# Swapping side chains on a nanobody against a Thermus DUF3234 protein

The target was a DUF3234 domain-containing protein from Thermus, possibly a single domain of it.

Target sequence: MAPDLSGTWYVLEGDPGEHLVVEALGERLSGIWTSRELAEAFLAHHPHLGMRVSALESRALKEAYLRALGMLQVEAVMVDYRPGTHRAQVARVKDLLEEVRRA

Starting nanobody, numbered sequentially along the chain: QVQLVESGGGLVQPGGSLRLSCAASGFTFSSYSMNWYRQVPGQGLEWVTSIKRSGRTLYADSVKGRFTVSRDNPKSTVSLQMNSLKPEDTGVYYCMAIDVLNLNDKHWGQGTQVTVSS

Co-folded model of the target and the binder:
Amino acid sequence: MAPDLSGTWYVLEGDPGEHLVVEALGERLSGIWTSRELAEAFLAHHPHLGMRVSALESRALKEAYLRALGMLQVEAVMVDYRPGTHRAQVARVKDLLEEVRRA
Amino acid sequence: QVQLVESGGGLVQPGGSLRLSCAASGFTFSSYSMNWYRQVPGQGLEWVTSIKRSGRTLYADSVKGRFTVSRDNPKSTVSLQMNSLKPEDTGVYYCMAIDVLNLNDKHWGQGTQVTVSS
Repeated sequence: MAPDLSGTWYVLEGDPGEHLVVEALGERLSGIWTSRELAEAFLAHHPHLGMRVSALESRALKEAYLRALGMLQVEAVMVDYRPGTHRAQVARVKDLLEEVRRA
Repeated sequence: QVQLVESGGGLVQPGGSLRLSCAASGFTFSSYSMNWYRQVPGQGLEWVTSIKRSGRTLYADSVKGRFTVSRDNPKSTVSLQMNSLKPEDTGVYYCMAIDVLNLNDKHWGQGTQVTVSS
């Protein structure tokens, strides 16, 4: 089942050029959260990151994020990942890019 | 072979100061964020401070204004100056290196004991 990412995306950004990357499931992954509260909850468990939550409210911002992930060789994202859980929905960057362009 | 070796721990009275050092080898030091964690007796690991590869510093609320982290990239060392020490700062202090572009690439030191007691 594909996650519903039609609304605002909340993502993590740090110093210029820094995005979240985690190796899991044999892949390099970043994250998208569907609420600010969920993204902030993840950050609370990783204070060493020094990142902030950014809202991607437009198609252009979403596309720019997905392209930045591609440059970091990140091909998938965890959606609404909660620390302490062993499951997360995963979406492919290329599939999201197609969806963003059609919307 | 990756190594992180902490030093500078010891016994100090409340209100005193101590300086920890962490010497790194076996990886490209300047590419990593450097971190201090502490293990307080009876509790889990607690993040204390970080210094990013950019030099930006981050501190836990409990140590802000008392602790100062710094790094010396040419010497591959990170230091933690701890002032106005309190009994609750007692614990084993660990140095940890992480590549911020890959959070699974973590390296830990073996720890150094800090005891704050009268």

However plausible they look, all structures and binding effects here were computed rather than measured.

## Round 1

In a word, the prediction for N35K+S54V+V100L was worse, and by a wide margin. In the starting nanobody, N35 in CDR1 grazed target H48, S54 in CDR2 hydrogen-bonded to target D15, and V100 in CDR3 lay against target E18. Valine cannot make serine's hydrogen bond, but the variant had no reliable pose to show which swap mattered.

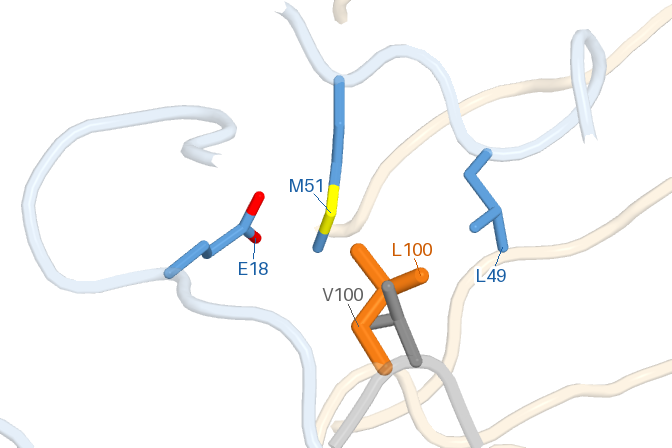
V100L beside target E18, L49 and M51, with the old side chain gray, the new one orange and target residues blue. Here and below, any dashes link polar atoms that lie close in one sampled model; a bond that most other predictions lack is treated as absent in the text.

## Round 2

With S50D+L58M+N104D, predicted recognition of the target deteriorated sharply. Binder S50 had brushed target H48, L58 had rested on target G50, and N104 had hydrogen-bonded to the backbone of target E23. No convincing complex emerged, perhaps because two new carboxylates faced an already acidic site.

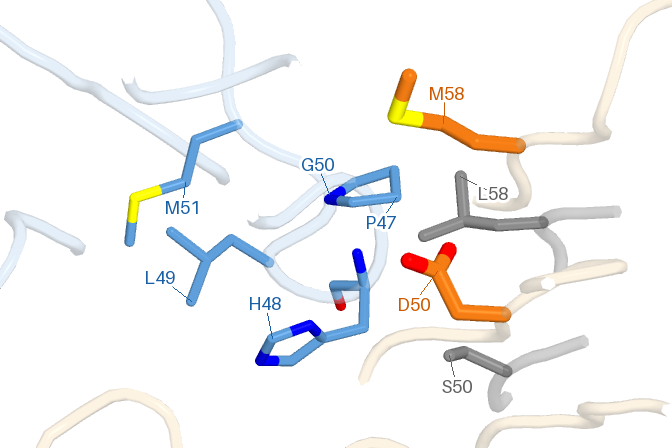
L58M and S50D with target residues P47 through M51.

## Round 3

Here's what L101F+N104T did: it left predicted affinity about unchanged. In CDR3, F101 only skimmed target V21 and R28, as the leucine had, and T104 gave up the hydrogen bond to target E23. The starting nanobody remained the working design.

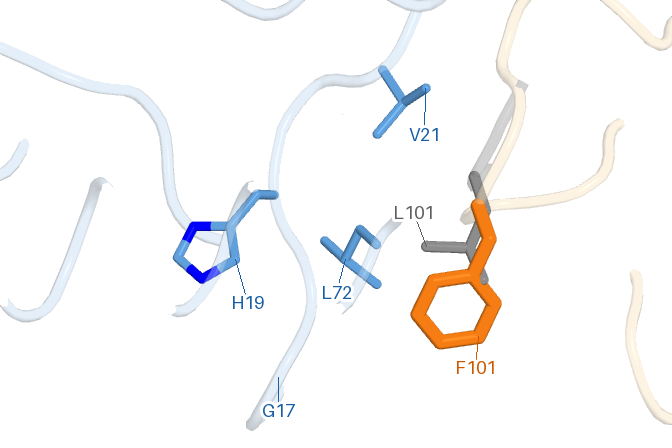
L101F near target G17, H19, V21 and L72.

## Round 4

Checked in silico, V100I+L101F+L103I looked like a major upgrade. Where V100 had packed only on target E18, I100 also reached L49 and M51. F101 now lay against target E18 and L72, with its backbone hydrogen-bonded to R28. I103 added target L20 to the leucine's contacts with V22 and L49, keeping the main-chain hydrogen bond to V21. In CDR2, R53 gained a salt bridge to target E18.

The two isoleucines probably fitted the hydrophobic patch around target L49 better and helped seat the phenylalanine, which had made little contact in round 3. No swap was isolated, and all three entered the working design.

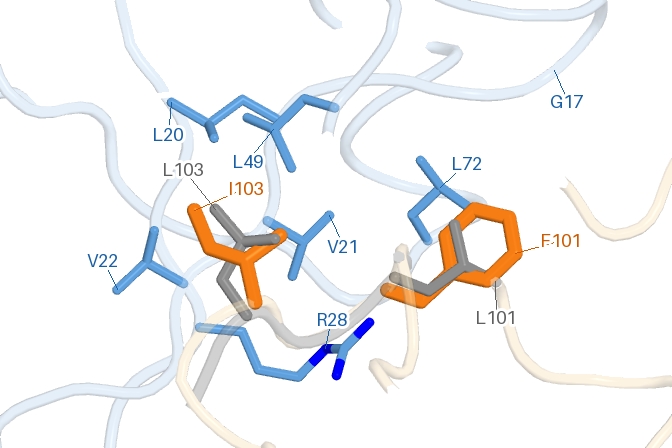
L103I and L101F among target L20, V21, V22, R28, L49 and L72.

## Round 5

Bearing F101M+K106T, the nanobody was predicted to bind much less strongly than the working design. M101 still packed on target E18 and L72 but lost the backbone hydrogen bond to R28, while T106 dropped the lysine's faint touch on target H48. A flexible methionine may have braced CDR3 less well than a ring, though the lost positive charge could also have mattered.

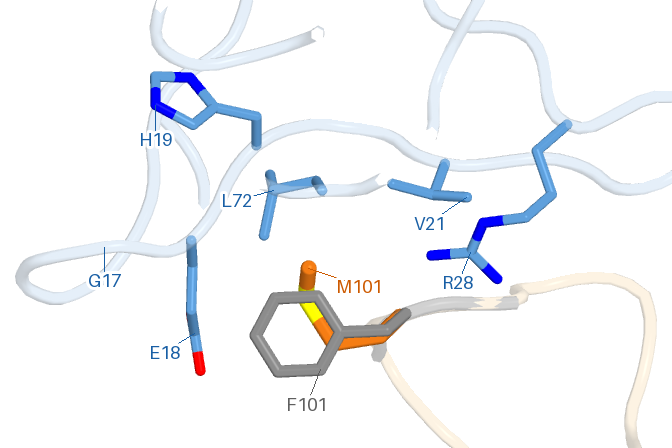
F101M with target E18, V21, R28 and L72.

## Round 6

Taken together, N35D+R56K appeared to disfavor binding heavily in the model. R56 in CDR2 had both salt-bridged target D15 and hydrogen-bonded to the backbone of G50, a double duty that suits arginine's branched head better than lysine's single amine. Without a trustworthy pose, I could not separate that from the acid introduced near target H48.

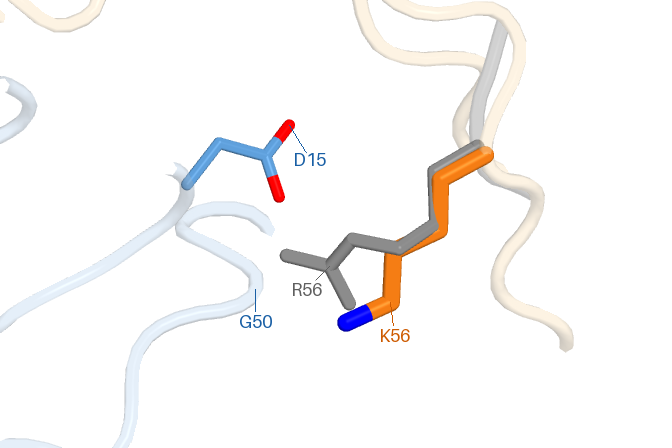
R56K beside target D15 and G50.

## Round 7

My one-word summary of the prediction for D99N+N104T was better. The contacts did not explain it. Binder position 99 had no steady partner before or after, T104 traded the hydrogen bond to target E23 for light touches on V22 and E23, and binder N102 lost its packing on E23. Removing a negative charge near an acidic surface may have helped, but D99N was never tested alone. Both swaps joined the working design.

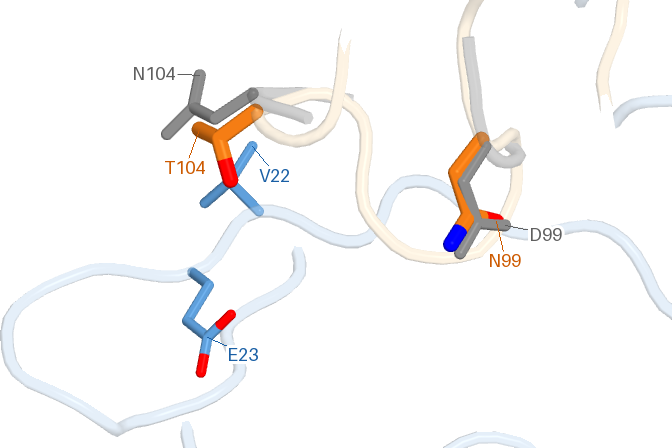
N104T and D99N with target V22 and E23.

## Round 8

Once N35Y+K52S+I103S was made, modelled recognition fell steeply, and no dependable pose remained. K52 in CDR2 had salt-bridged target D15 and E18 and hydrogen-bonded to the backbone of L49, while I103 had covered target L20, V22 and L49. Serine offers neither the charge nor the hydrophobic bulk, so two anchors probably went at once, whatever the tyrosine did.

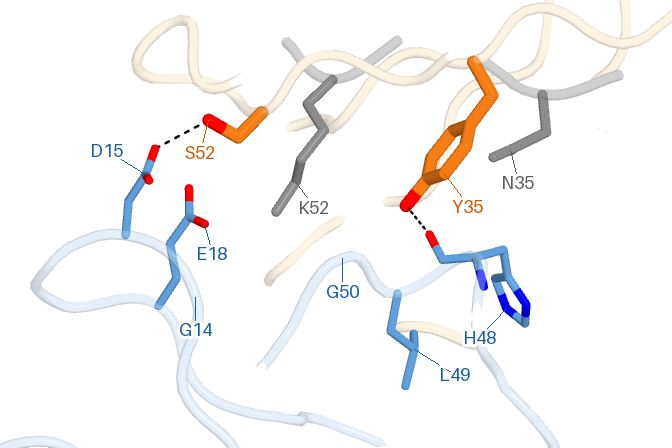
K52S and N35Y with target D15, E18, H48, L49 and G50.

## Round 9

As for R56Q+F101R, it lowered predicted affinity greatly. Glutamine could not keep the salt bridge to target D15, and arginine put a positive charge where the ring had sat, near target L72 and R28. Either could have hurt, but the pose was too uncertain to tell.

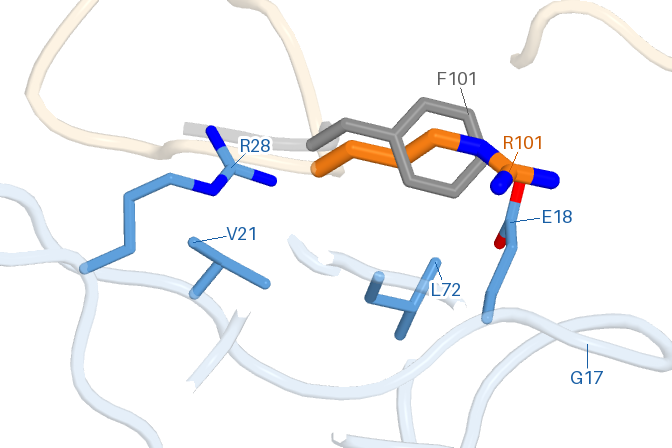
F101R near target E18, V21, R28 and L72.

## Round 10

In silico, R56N+L58V+I100L looked like a severe downgrade. N56 made only a hydrogen bond to target D15, and the shorter V58 hardly reached target G50. L100 kept target L49 but lost E18 and M51, suggesting that branching mattered as well as size. Binder K52 shifted from the backbone of target L49 to that of G50, and R53 lost its salt bridge to target E18.

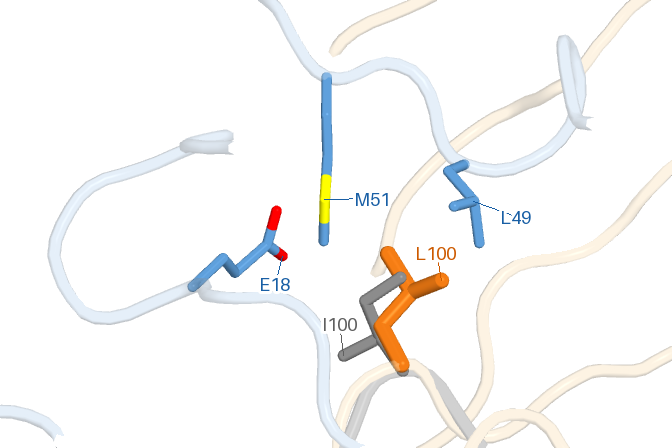
I100L against target E18, L49 and M51.

## Round 11

Carrying I100P+T104G, the nanobody was expected to bind far more weakly. P100 merely grazed target E18 and H19, leaving L49 and M51, and G104 made no lasting contact. Binder N102 regained its packing on target E23, but that apparently could not offset the lost hydrophobic contacts or an altered CDR3 backbone.

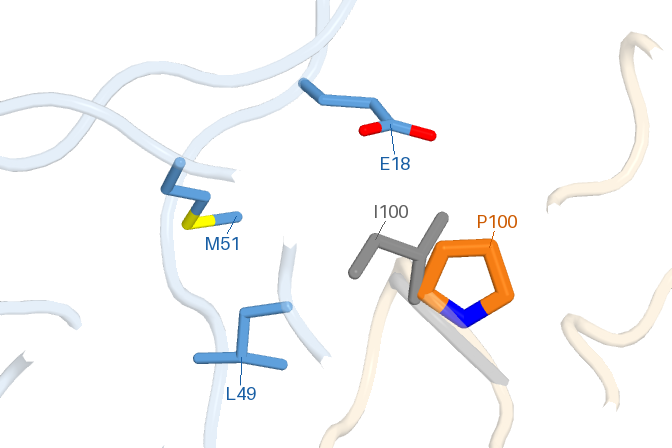
I100P with target E18, L49 and M51.

## Round 12

As a pair, R53H+I103G appeared to disfavor predicted binding strongly, and the complex could not be modelled with confidence. Histidine, shorter and mostly neutral, was a poor substitute in the salt bridge to target E18. Glycine left no side chain to cover target L20, V22 and L49.

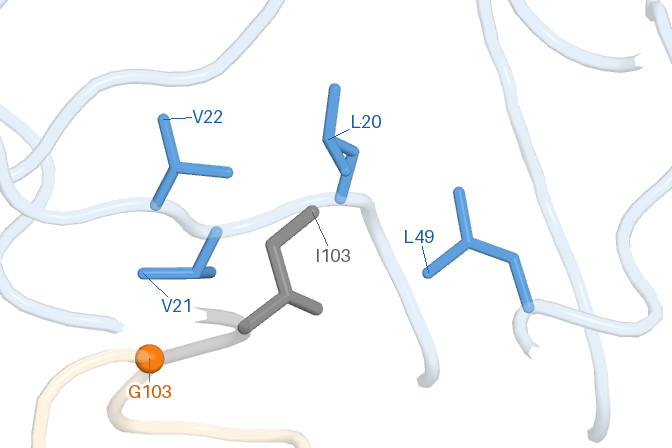
I103G beside target L20, V21, V22 and L49.

## Round 13

The word for I100R+I103A was worse, with a large predicted loss. R100 only brushed target P16 and E18. A103 kept the main-chain hydrogen bond to target V21 but none of the packing, so that bond alone seemed insufficient. CDR2 loosened too, as K52 lost its salt bridge to target D15 and R53 its bridge to target E18.

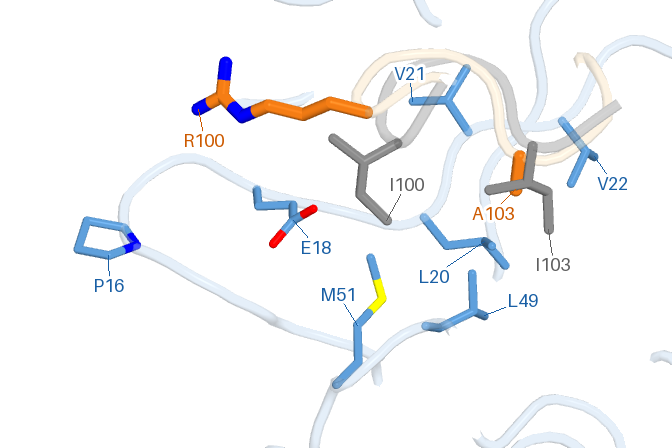
I103A and I100R with target E18, L20, V22, L49 and M51.

## Round 14

With S50R+T104I in place, computed recognition deteriorated badly. Binder S50 had lightly touched target H48, and T104 target V22 and E23, so little contact was at stake. The bulky arginine may have crowded the interface, but there was no credible pose in which to check.

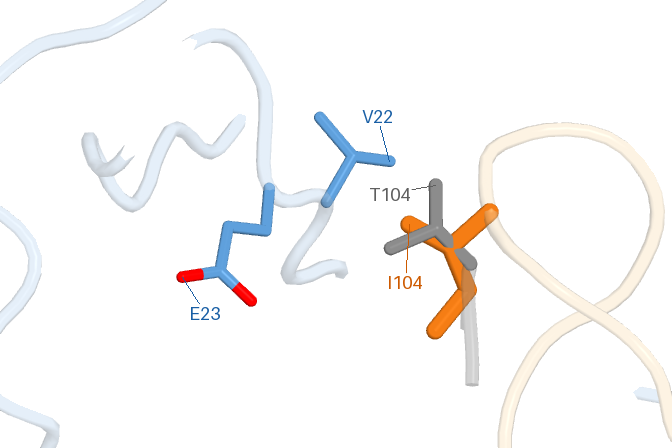
T104I laid onto the earlier design's pose, beside target V22 and E23.

## Round 15

What N35K+I100L did was lower predicted affinity drastically, leaving no well-defined pose. Lysine replaced a small residue near target H48, and leucine replaced the isoleucine spanning target E18, L49 and M51. The same lysine and leucine had appeared together in round 1, so their effects remained entangled.

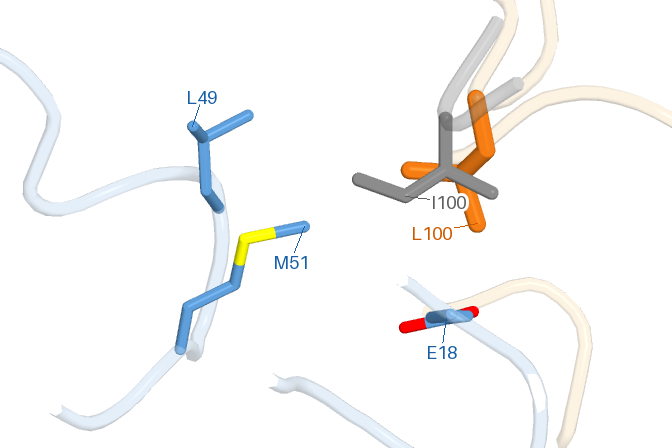
I100L laid onto the earlier design's pose, with target E18, L49 and M51.

## Round 16

On computation, K52R+I98S looked like a substantial downgrade. R52 kept the salt bridges to target D15 and E18 and the hydrogen bond to the L49 backbone, losing only its packing on D15. In CDR3, S98 scarcely reached target H48, which the isoleucine had packed against, and I100 slipped off target L49. I suspected the lost packing, since the charged network survived.

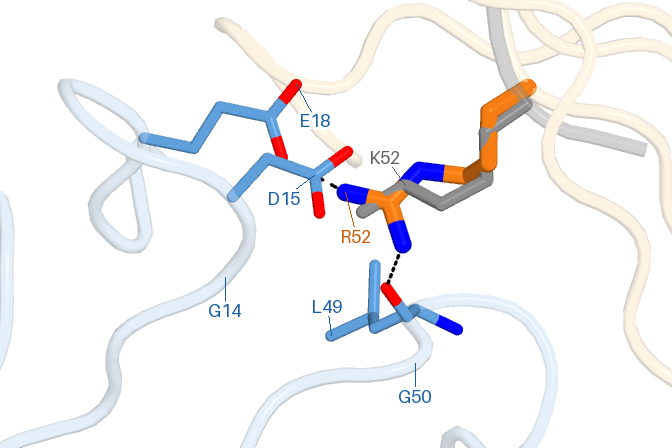
K52R among target D15, E18, L49 and G50.

## Round 17

Bearing S54K+R56N+T104Q, the nanobody was predicted to bind much less tightly. K54 lost the serine's hydrogen bond to target D15 and found no partner, while N56 again made only a hydrogen bond to D15. Binder K52 lost its packing on target D15 and its bond to the L49 backbone. New packing by Q104 on target V22 and by N102 on target E23 apparently did not compensate.

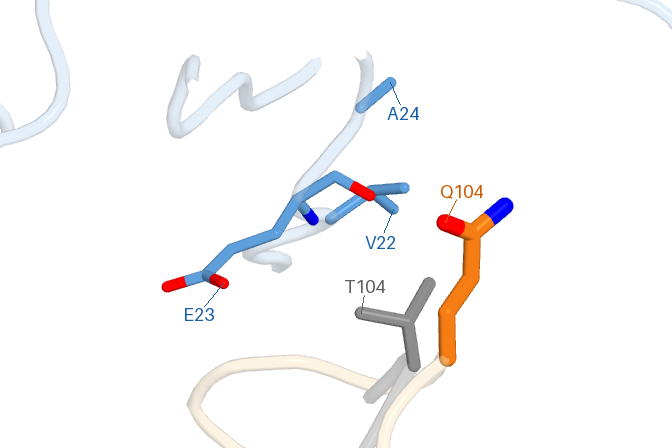
T104Q beside target V22, E23 and A24.

## The best design and what the target favored

The best design was the one from round 7, carrying D99N+V100I+L101F+L103I+N104T. It was predicted to bind far better than the start, with a moderately confident interface.

Final sequence: QVQLVESGGGLVQPGGSLRLSCAASGFTFSSYSMNWYRQVPGQGLEWVTSIKRSGRTLYADSVKGRFTVSRDNPKSTVSLQMNSLKPEDTGVYYCMAINIFNITDKHWGQGTQVTVSS

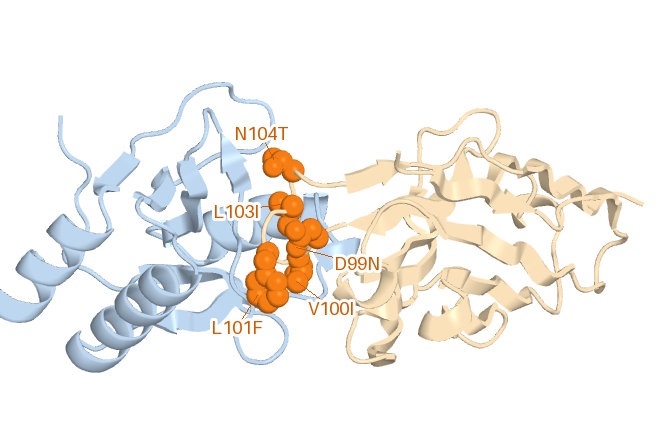
The whole final complex, with the target pale blue, the binder pale orange and side chains that differ from the start as orange spheres.

The predictions favored a hydrophobic CDR3: I100 on target E18, L49 and M51, I103 on target L20, V22 and L49, an aromatic F101 against target L72, and I98 on target H48. Hydrogen bonds from the backbone of I103 to target V21, and from N102 to target E23, supported that packing. Neutral polar residues suited binder positions 99 and 104.

In CDR2, they favored basic K52, R53 and R56 facing the target's acidic D15 and E18, with a small S54 hydrogen-bonding to D15 and L58 resting on target G50. Framework Y37 hydrogen-bonded to target H48, and W47 packed on target P47 and H48, though neither was varied.

The models argued against shrinking binder positions 98 or 103, replacing I100, F101 or the CDR2 basic residues, and putting charge or bulk at binder positions 35 and 50. Because every swap came with others, these preferences were inferences from combinations.